The target is a bacterial ATP-binding protein.

Target sequence: MGKFESLLNRMDALTEQRMGVTIHLNGLPVRAVEFHFLSEMGPVSGDGISYVIFTRSITPRRNDSVMVNGDTFIVTRILRCNGKPHIFIESE

Starting minibinder: SKIKKEIKKFLKKYVKKFSKEEIKEYVEIIDEMSDEDALEAAKYYVGFLFPPKELKEFKKFLKENQ

Predicted structure:
């Protein structure tokens, strides 16, 4: 593992520890962090809520069910953020 | 370096949800990076860390230093 990857892993650990929440993807609990949009850094929907999944080996798909705080959403778009799934969700 | 100094300034000024000690932990990691690596890391972590208004200011900084 290179030094940069090791440093990023340390930053990931801090970020998950301080900001991580448990969401449910098709009933499966996963750790995720809310991601705020930056329109100039890529194609970003104006649909509001997005999460980056920090739990390893998770492969989300469009139309997956996501539960956050007892509210149910549907995955509408999937990108990658530093090698992690970055999901966009909408109410349905 | 100037680039890392600016990144640390943004963290300290704009990441309201963290204590001074918690920000210090991020700063220590950034200090171990090269300028190029720090900019690359910043592209990934600003979306977690900064409120939407402050993201605009940091985005301008990133564009000016790419």
């Amino acid at each position: 593992m290179g030094k940069f990857e090791s440093l990023l892993n340390r930053m990931d650990a801090l970020t998950e520890q301080r900001m991580g929440v448990t969401i449910h993807l098709n009933g499966l609990p996963v750790r995720a962090v809310e991601f705020h949009f930056l329109s100039e850094m890529g194609p970003v929907s104006g649909d509001g809520i997005s999460y980056v999944i920090f739990t390893r080996s998770i492969t989300p798909r469009r139309n997956d069910s996501v539960m956050v705080n007892g509210d149910t959403f549907i995955v509408t778009r999937i990108l990658r953020c530093n090698g992690k799934p970055h999901i966009f969700i909408e109410s349905e | 370096s100037k680039i890392k100094k600016e990144i640390k300034k943004f963290l300290k000024k704009y990441v309201k949800k963290f204590s001074k000690e918690e920000i210090k932990e991020y700063v220590e990691i950034i200090d171990e990076m090269s300028d190029e690596d720090a900019l690359e890391a910043a592209k990934y972590y600003v979306g977690f860390l900064f409120p939407p208004k402050e993201l605009k200011e940091f985005k301008k900084f990133l564009k000016e230093n790419q």

All structures and outcomes here are computed, with each mutation judged by comparing predicted interfaces and nothing measured.

## Candidate 1

Ala41Val/Gly47Tyr/Phe48Met changes the binder's third helix. Ala41 grazes the target, Gly47 makes a backbone hydrogen bond to target His36, and Phe48 sits among target Thr15, Met19, Val33, Phe35, Val52 and Phe54.

Computed binding goes down, so the starting design remains the reference. Val41 and Tyr47 add contacts, but Met48 loses target Thr15 and Met19. A flexible chain may fill this hydrophobic pocket less well than a ring, though the mutations cannot be separated.

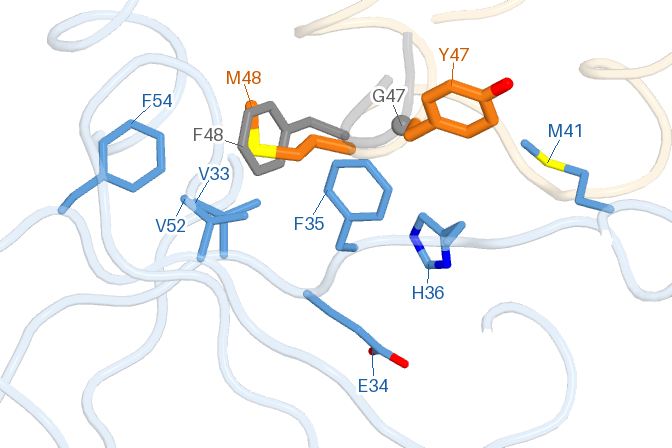
Phe48Met and Gly47Tyr near target Val33, Phe35, His36 and Met41, with old side chains gray, new ones orange and target residues blue. Throughout, dashed lines are the polar contacts of just the one model drawn; the text follows the consensus of the predictions, so the two can differ.

## Candidate 2

Lys59Asn, in helix 4, replaces a lysine that forms a salt bridge with target Glu40.

The score is essentially level, and the reference stays. Asn59 rests against target Met41 instead, so the salt bridge seems dispensable, or small gains nearby offset it.

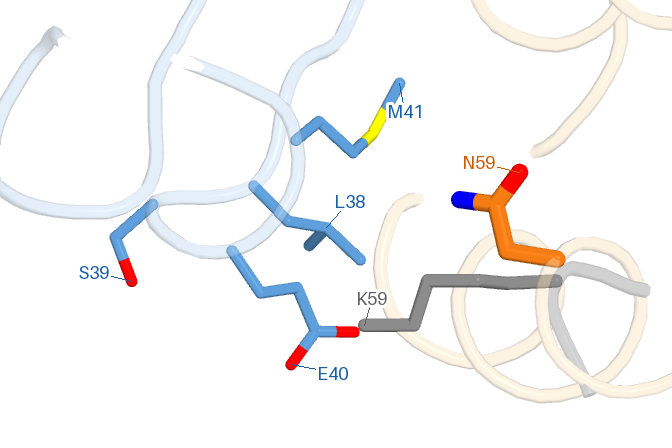
Lys59Asn beside target Leu38, Glu40 and Met41.

## Candidate 3

Phe48Leu/Leu55Lys/Phe58Tyr alters the pocket residue and two helix 4 positions. Leu55 lies against target His36, while Phe58 has no lasting contact.

This candidate is inferior by the score. Lys55 hydrogen-bonds to the target's His36 backbone and Tyr58 stays off the interface. The smaller Leu48 misses target Met19 and Phe54, making an underfilled pocket a plausible cause.

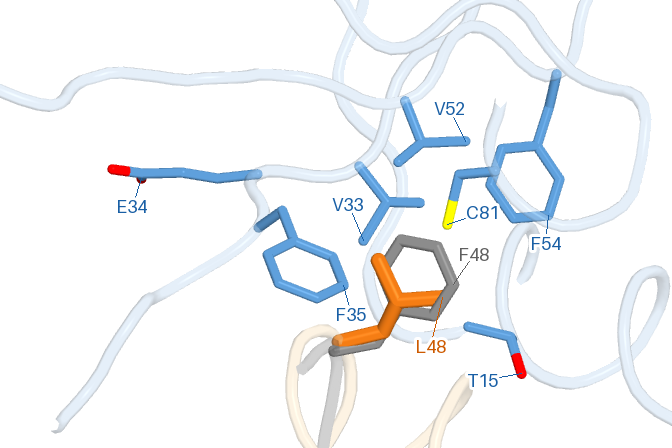
Phe48Leu among target Thr15, Val33, Phe35, Val52 and Phe54.

## Candidate 4

Tyr26Thr/Tyr45Gly replaces two tyrosines. Tyr26, in helix 2, covers target Met11 and Leu14 and hydrogen-bonds to Thr15. Tyr45, in helix 3, contacts target Leu8, Met11 and Asp12, with hydrogen bonds to Asp12 and the Leu8 backbone.

The pair scores far below the reference, and the binder can no longer be placed reliably. Each tyrosine supplies both a broad surface and hydrogen bonding, so losing both probably removes much of the grip on the target's helix.

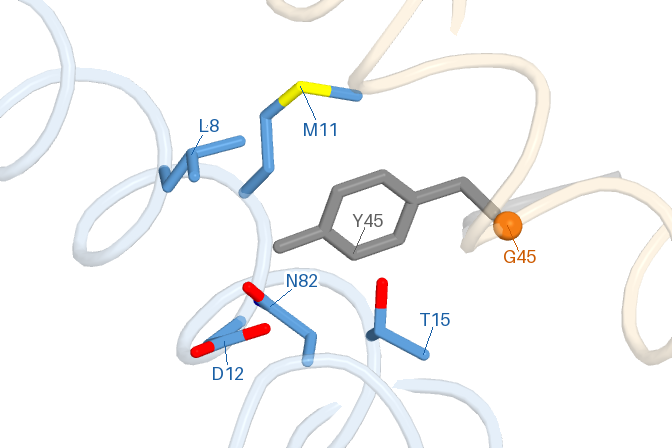
Tyr45Gly, overlaid on the earlier pose, near target Leu8, Met11 and Asp12.

## Candidate 5

In Tyr44Ile/Phe48Tyr/Leu55Glu, the outgoing residues are Tyr44, which touches target Cys81 and Asn82 from helix 3, Phe48 in the pocket, and Leu55 at target His36.

Predicted binding holds about steady, and nothing is carried forward. Ile44 meets target Leu8 and Asn82, and Glu55 meets Phe37. Tyr48 keeps all of phenylalanine's partners, suggesting that the pocket accepts either ring.

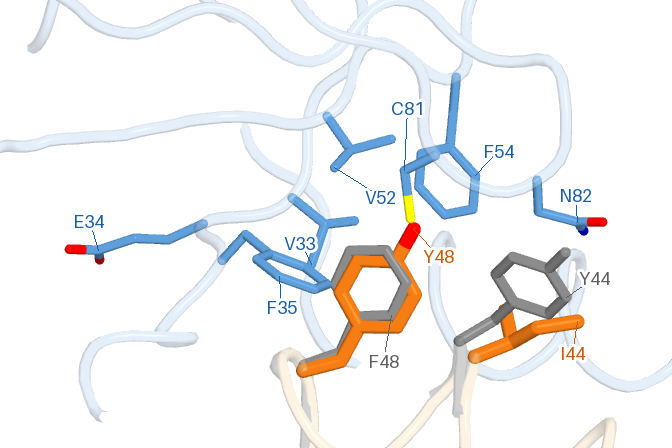
Phe48Tyr and Tyr44Ile with target Val33, Phe35, Phe54, Cys81 and Asn82.

## Candidate 6

Glu32Thr/Lys43Leu/Leu55Val spans three helices. Glu32, in helix 2, touches target Leu7 and forms a salt bridge with Arg10. Lys43 has no regular partner, and Leu55 contacts target His36.

The set is expected to reduce affinity and is dropped. Thr32 and Val55 only brush the target, and Leu43 adds no contact. The lost salt bridge and the shorter reach could both contribute.

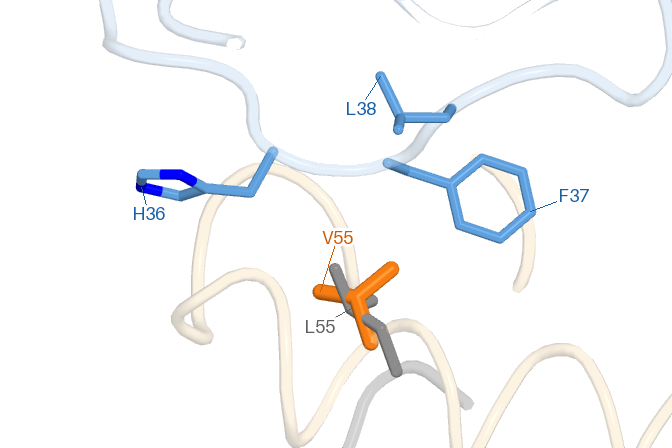
Leu55Val next to target His36, Phe37 and Leu38.

## Candidate 7

Glu22Pro/Val27Ile/Pro52Ile changes a loop residue that touches target Arg18, plus positions in helices 2 and 4 that make no consistent contact.

It is superior by the score and becomes the reference, with all three mutations kept. Pro22 nestles against target Leu14, Arg18 and Met19, Ile52 reaches His36, and Ile27 remains off the interface. Binder Glu21 takes over from Phe18 at target Met19. Added nonpolar contact, and perhaps a stiffer loop, may explain the gain, but no mutation is tested alone.

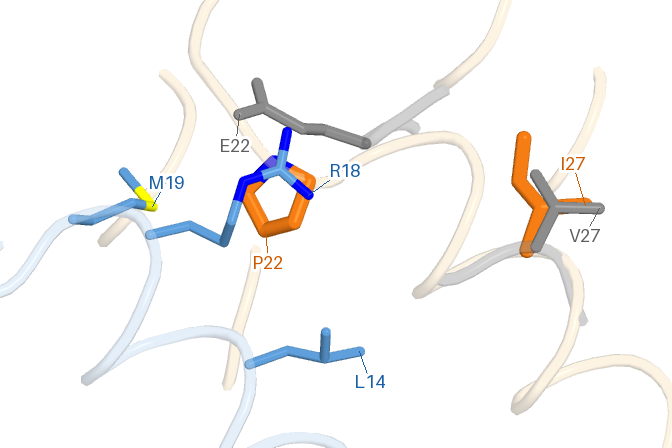
Glu22Pro and Val27Ile, with the old binder overlaid on the new pose, near target Leu14, Arg18 and Met19.

## Candidate 8

Glu40Ser/Phe48Ile falls in helix 3, where the binder's Glu40 leans on target Phe4 and Phe48 fills the pocket.

The combination is predicted to destabilize the complex relative to the reference. Ser40 still touches target Phe4, but Ile48 loses Phe35, Val52 and Phe54, and binder Tyr45 loses some packing. A short, branched side chain probably cannot span the pocket.

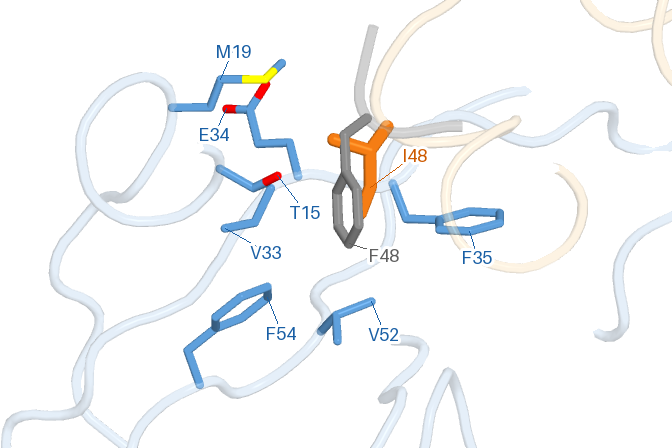
Phe48Ile among target Thr15, Met19, Val33, Phe35, Val52 and Phe54.

## Candidate 9

Met33Ile changes the loop between helices 2 and 3, where methionine contacts target Phe4 and Leu7.

Computed binding falls sharply. Ile33 keeps target Leu7 but loses Phe4, and neighboring binder Glu32 slips off Leu7. Hydrophobicity alone is evidently insufficient here, and methionine's long, unbranched shape is probably what fits.

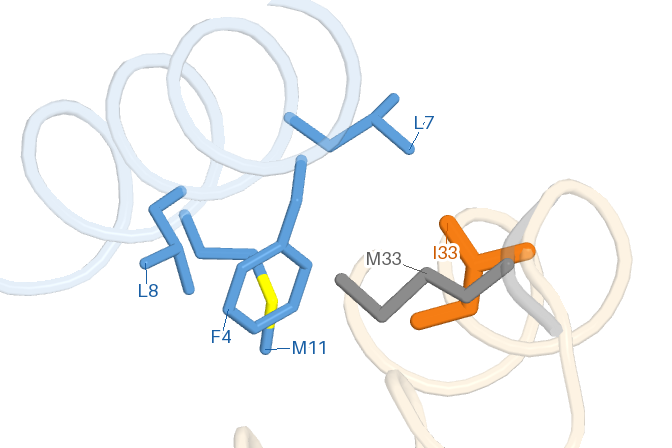
Met33Ile beside target Phe4, Leu7, Leu8 and Met11.

## Candidate 10

Pro22Gln/Asp37His/Ile52Pro replaces the proline at target Leu14, Arg18 and Met19, a helix 3 aspartate at target Phe4, and the isoleucine at target His36.

This one scores below the reference. His37 retains its contact, but Gln22 touches only target Arg18 and Pro52 scarcely reaches the target. That supports a role for Pro22, Ile52 or both in the earlier gain.

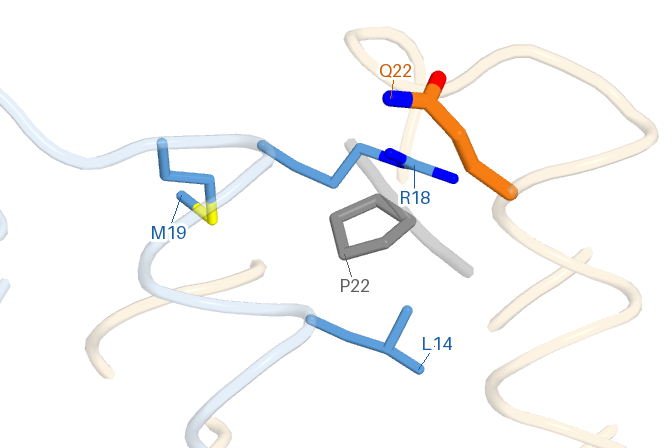
Pro22Gln near target Leu14, Arg18 and Met19.

## Candidate 11

Tyr26Phe/Glu40Leu/Leu55Lys removes the hydroxyl that bonds to target Thr15, the glutamate at target Phe4, and the leucine now touching target His36 and Leu38.

The candidate is far inferior by the score, with no dependable binding position. The missing hydrogen bond is a reasonable suspect, but without trustworthy contacts the other two mutations cannot be excluded.

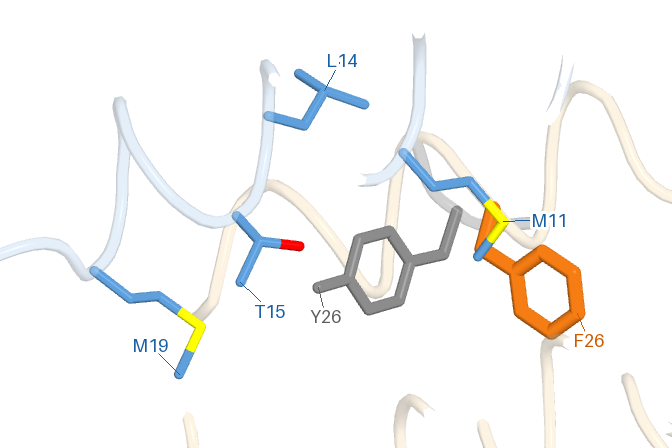
Tyr26Phe, overlaid on the earlier pose, with target Met11, Leu14 and Thr15.

## Candidate 12

Glu40Ala/Phe48Gly trims the binder side chain at target Phe4 and removes the one in the pocket.

A large loss of affinity is predicted, and the binder's placement becomes uncertain. Glycine would leave the pocket empty and tends to loosen helices, so it is the likelier cause, although Ala40 may contribute.

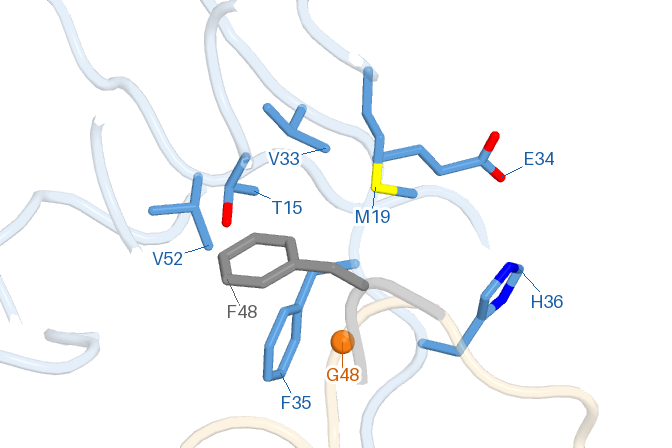
Phe48Gly, overlaid on the earlier pose, facing target Thr15, Val33, Phe35 and Val52.

## Candidate 13

Met33Glu/Pro51Phe changes two loop residues, the methionine at target Phe4 and Leu7 and a proline that skims target His36.

Computed binding goes down steeply. Phe51 finds no stable partner. Glu33, like Ile33, loses target Phe4, and it also brings charge to a nonpolar patch. Since changing Met33 alone already costs heavily, this position could account for the result.

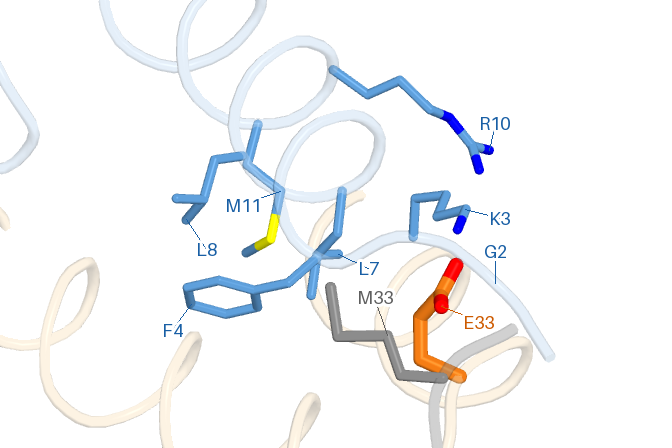
Met33Glu near target Phe4, Leu7, Arg10 and Met11.

## Candidate 14

Tyr26Val acts alone on the helix 2 residue that covers target Met11 and Leu14 and bonds to Thr15.

It scores far below the reference. Val26 touches only target Met11. Nearby, binder Glu21 and Pro22 lose target Met19, and binder Glu25 loses its salt bridge to Arg18. Tyrosine appears to brace this whole region, though the contributions of ring and hydroxyl remain unresolved.

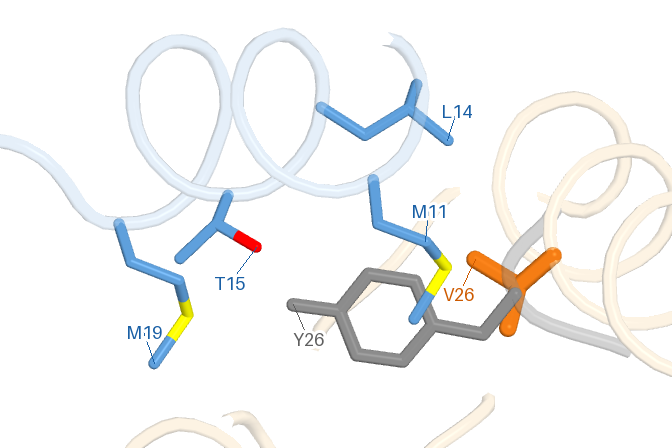
Tyr26Val beside target Met11, Leu14, Thr15 and Met19.

## Candidate 15

Leu55Trp enlarges the helix 4 residue lying against target His36 and Leu38.

The mutation is predicted to stabilize the complex, making this the new reference. Trp55 and binder Lys59 shift to target Phe37, and binder Lys20 gains a backbone hydrogen bond to target Arg18. Contact between the aromatic rings may outweigh the packing lost at target Leu38.

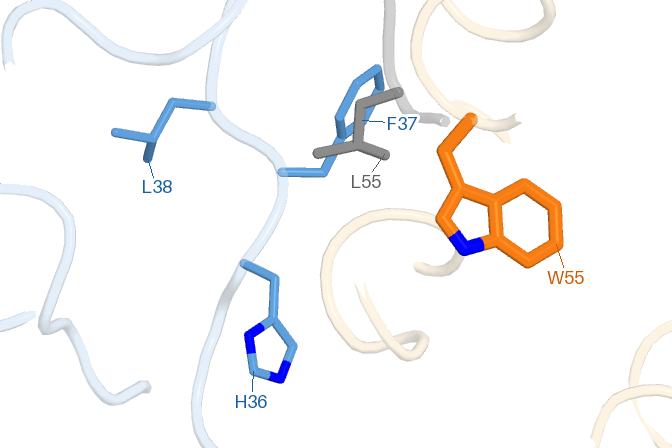
Leu55Trp with target His36, Phe37 and Leu38.

## Candidate 16

Trp55Leu/Lys59Phe restores the leucine and changes the lysine one helical turn away. Both outgoing residues touch target Phe37.

The pair is expected to enhance affinity and is carried forward as the reference. Leu55 contacts target His36, Leu38 and Met41, and Phe59 also meets Met41. Binder Glu32 and Phe50 gain backbone hydrogen bonds to target Lys3 and His36, respectively. Leucine scores below tryptophan when Lys59 is present, so the benefit likely comes from Phe59, perhaps by forming a hydrophobic cluster with Leu55.

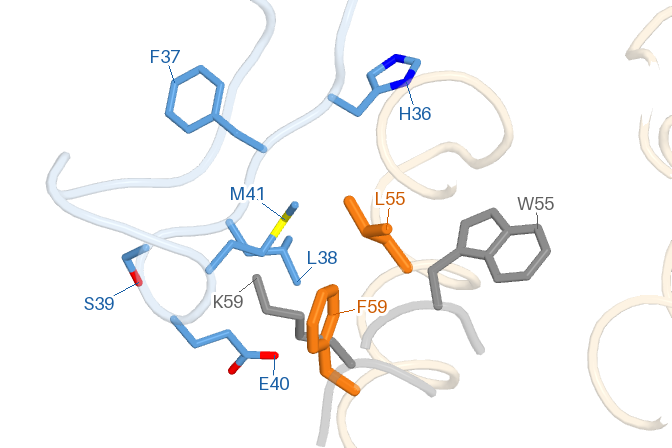
Trp55Leu and Lys59Phe along target His36, Phe37, Leu38 and Met41.

## Candidate 17

Ser19Lys/Phe48Tyr changes a loop serine that lightly touches target Arg18, along with the pocket phenylalanine.

The score hardly moves, so the reference stands. Lys19 makes a backbone hydrogen bond to target Arg18, and Tyr48 preserves the pocket contacts. Tyrosine again looks tolerated, with no evident advantage.

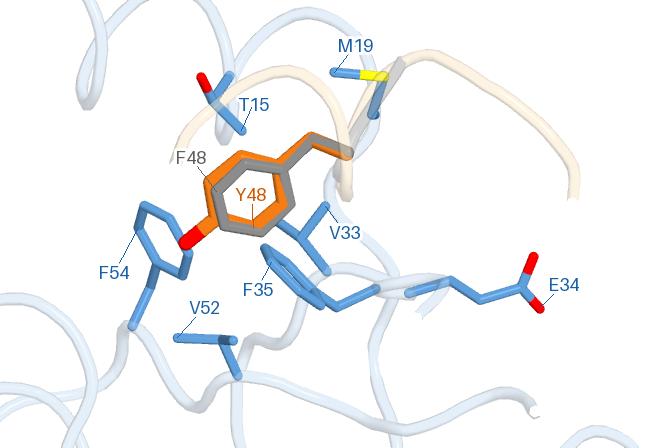
Phe48Tyr among target Thr15, Val33, Phe35, Val52 and Phe54.

## What the predictions favor

The best design is candidate 16, which carries Glu22Pro/Val27Ile/Pro52Ile/Lys59Phe. It scores far above the start, and its interface is predicted with confidence.

Final sequence: SKIKKEIKKFLKKYVKKFSKEPIKEYIEIIDEMSDEDALEAAKYYVGFLFPIKELKEFFKFLKENQ

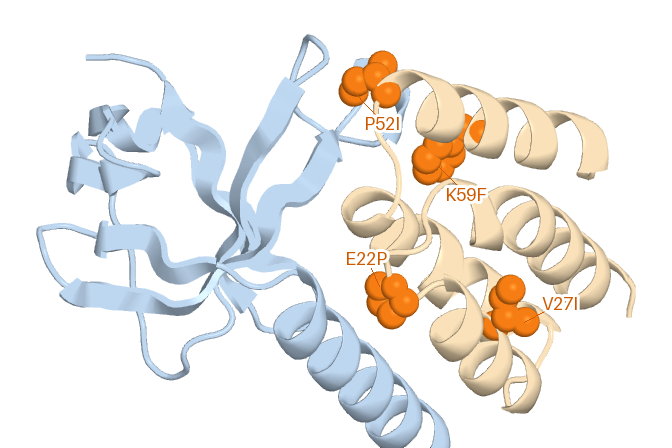
The final complex, with the target pale blue, the binder pale orange and side chains that differ from the start as orange spheres.

Along the target's first helix, the predictions favor binder Met33 against Phe4 and Leu7, and Tyr26 against Met11 with a hydrogen bond to Thr15. Single mutations give the clearest evidence for these two. Binder Tyr45 also looks worth keeping, as do the salt bridges from binder Glu25 and Glu32 to target Arg18 and Arg10, though none is tested alone.

The pocket formed by target Thr15, Val33, Phe35, Val52 and Phe54 appears to want phenylalanine or tyrosine at binder position 48. Beside it, binder Gly47 and Phe50 hydrogen-bond to target His36.

The predicted gains come from nonpolar contacts at the edges: binder Pro22 near target Leu14, Arg18 and Met19, and binder Ile52, Leu55 and Phe59 along target His36, Leu38 and Met41. The predictions argue against shrinking Tyr26, putting a branched or charged residue at position 33, or giving up the aromatic ring at position 48.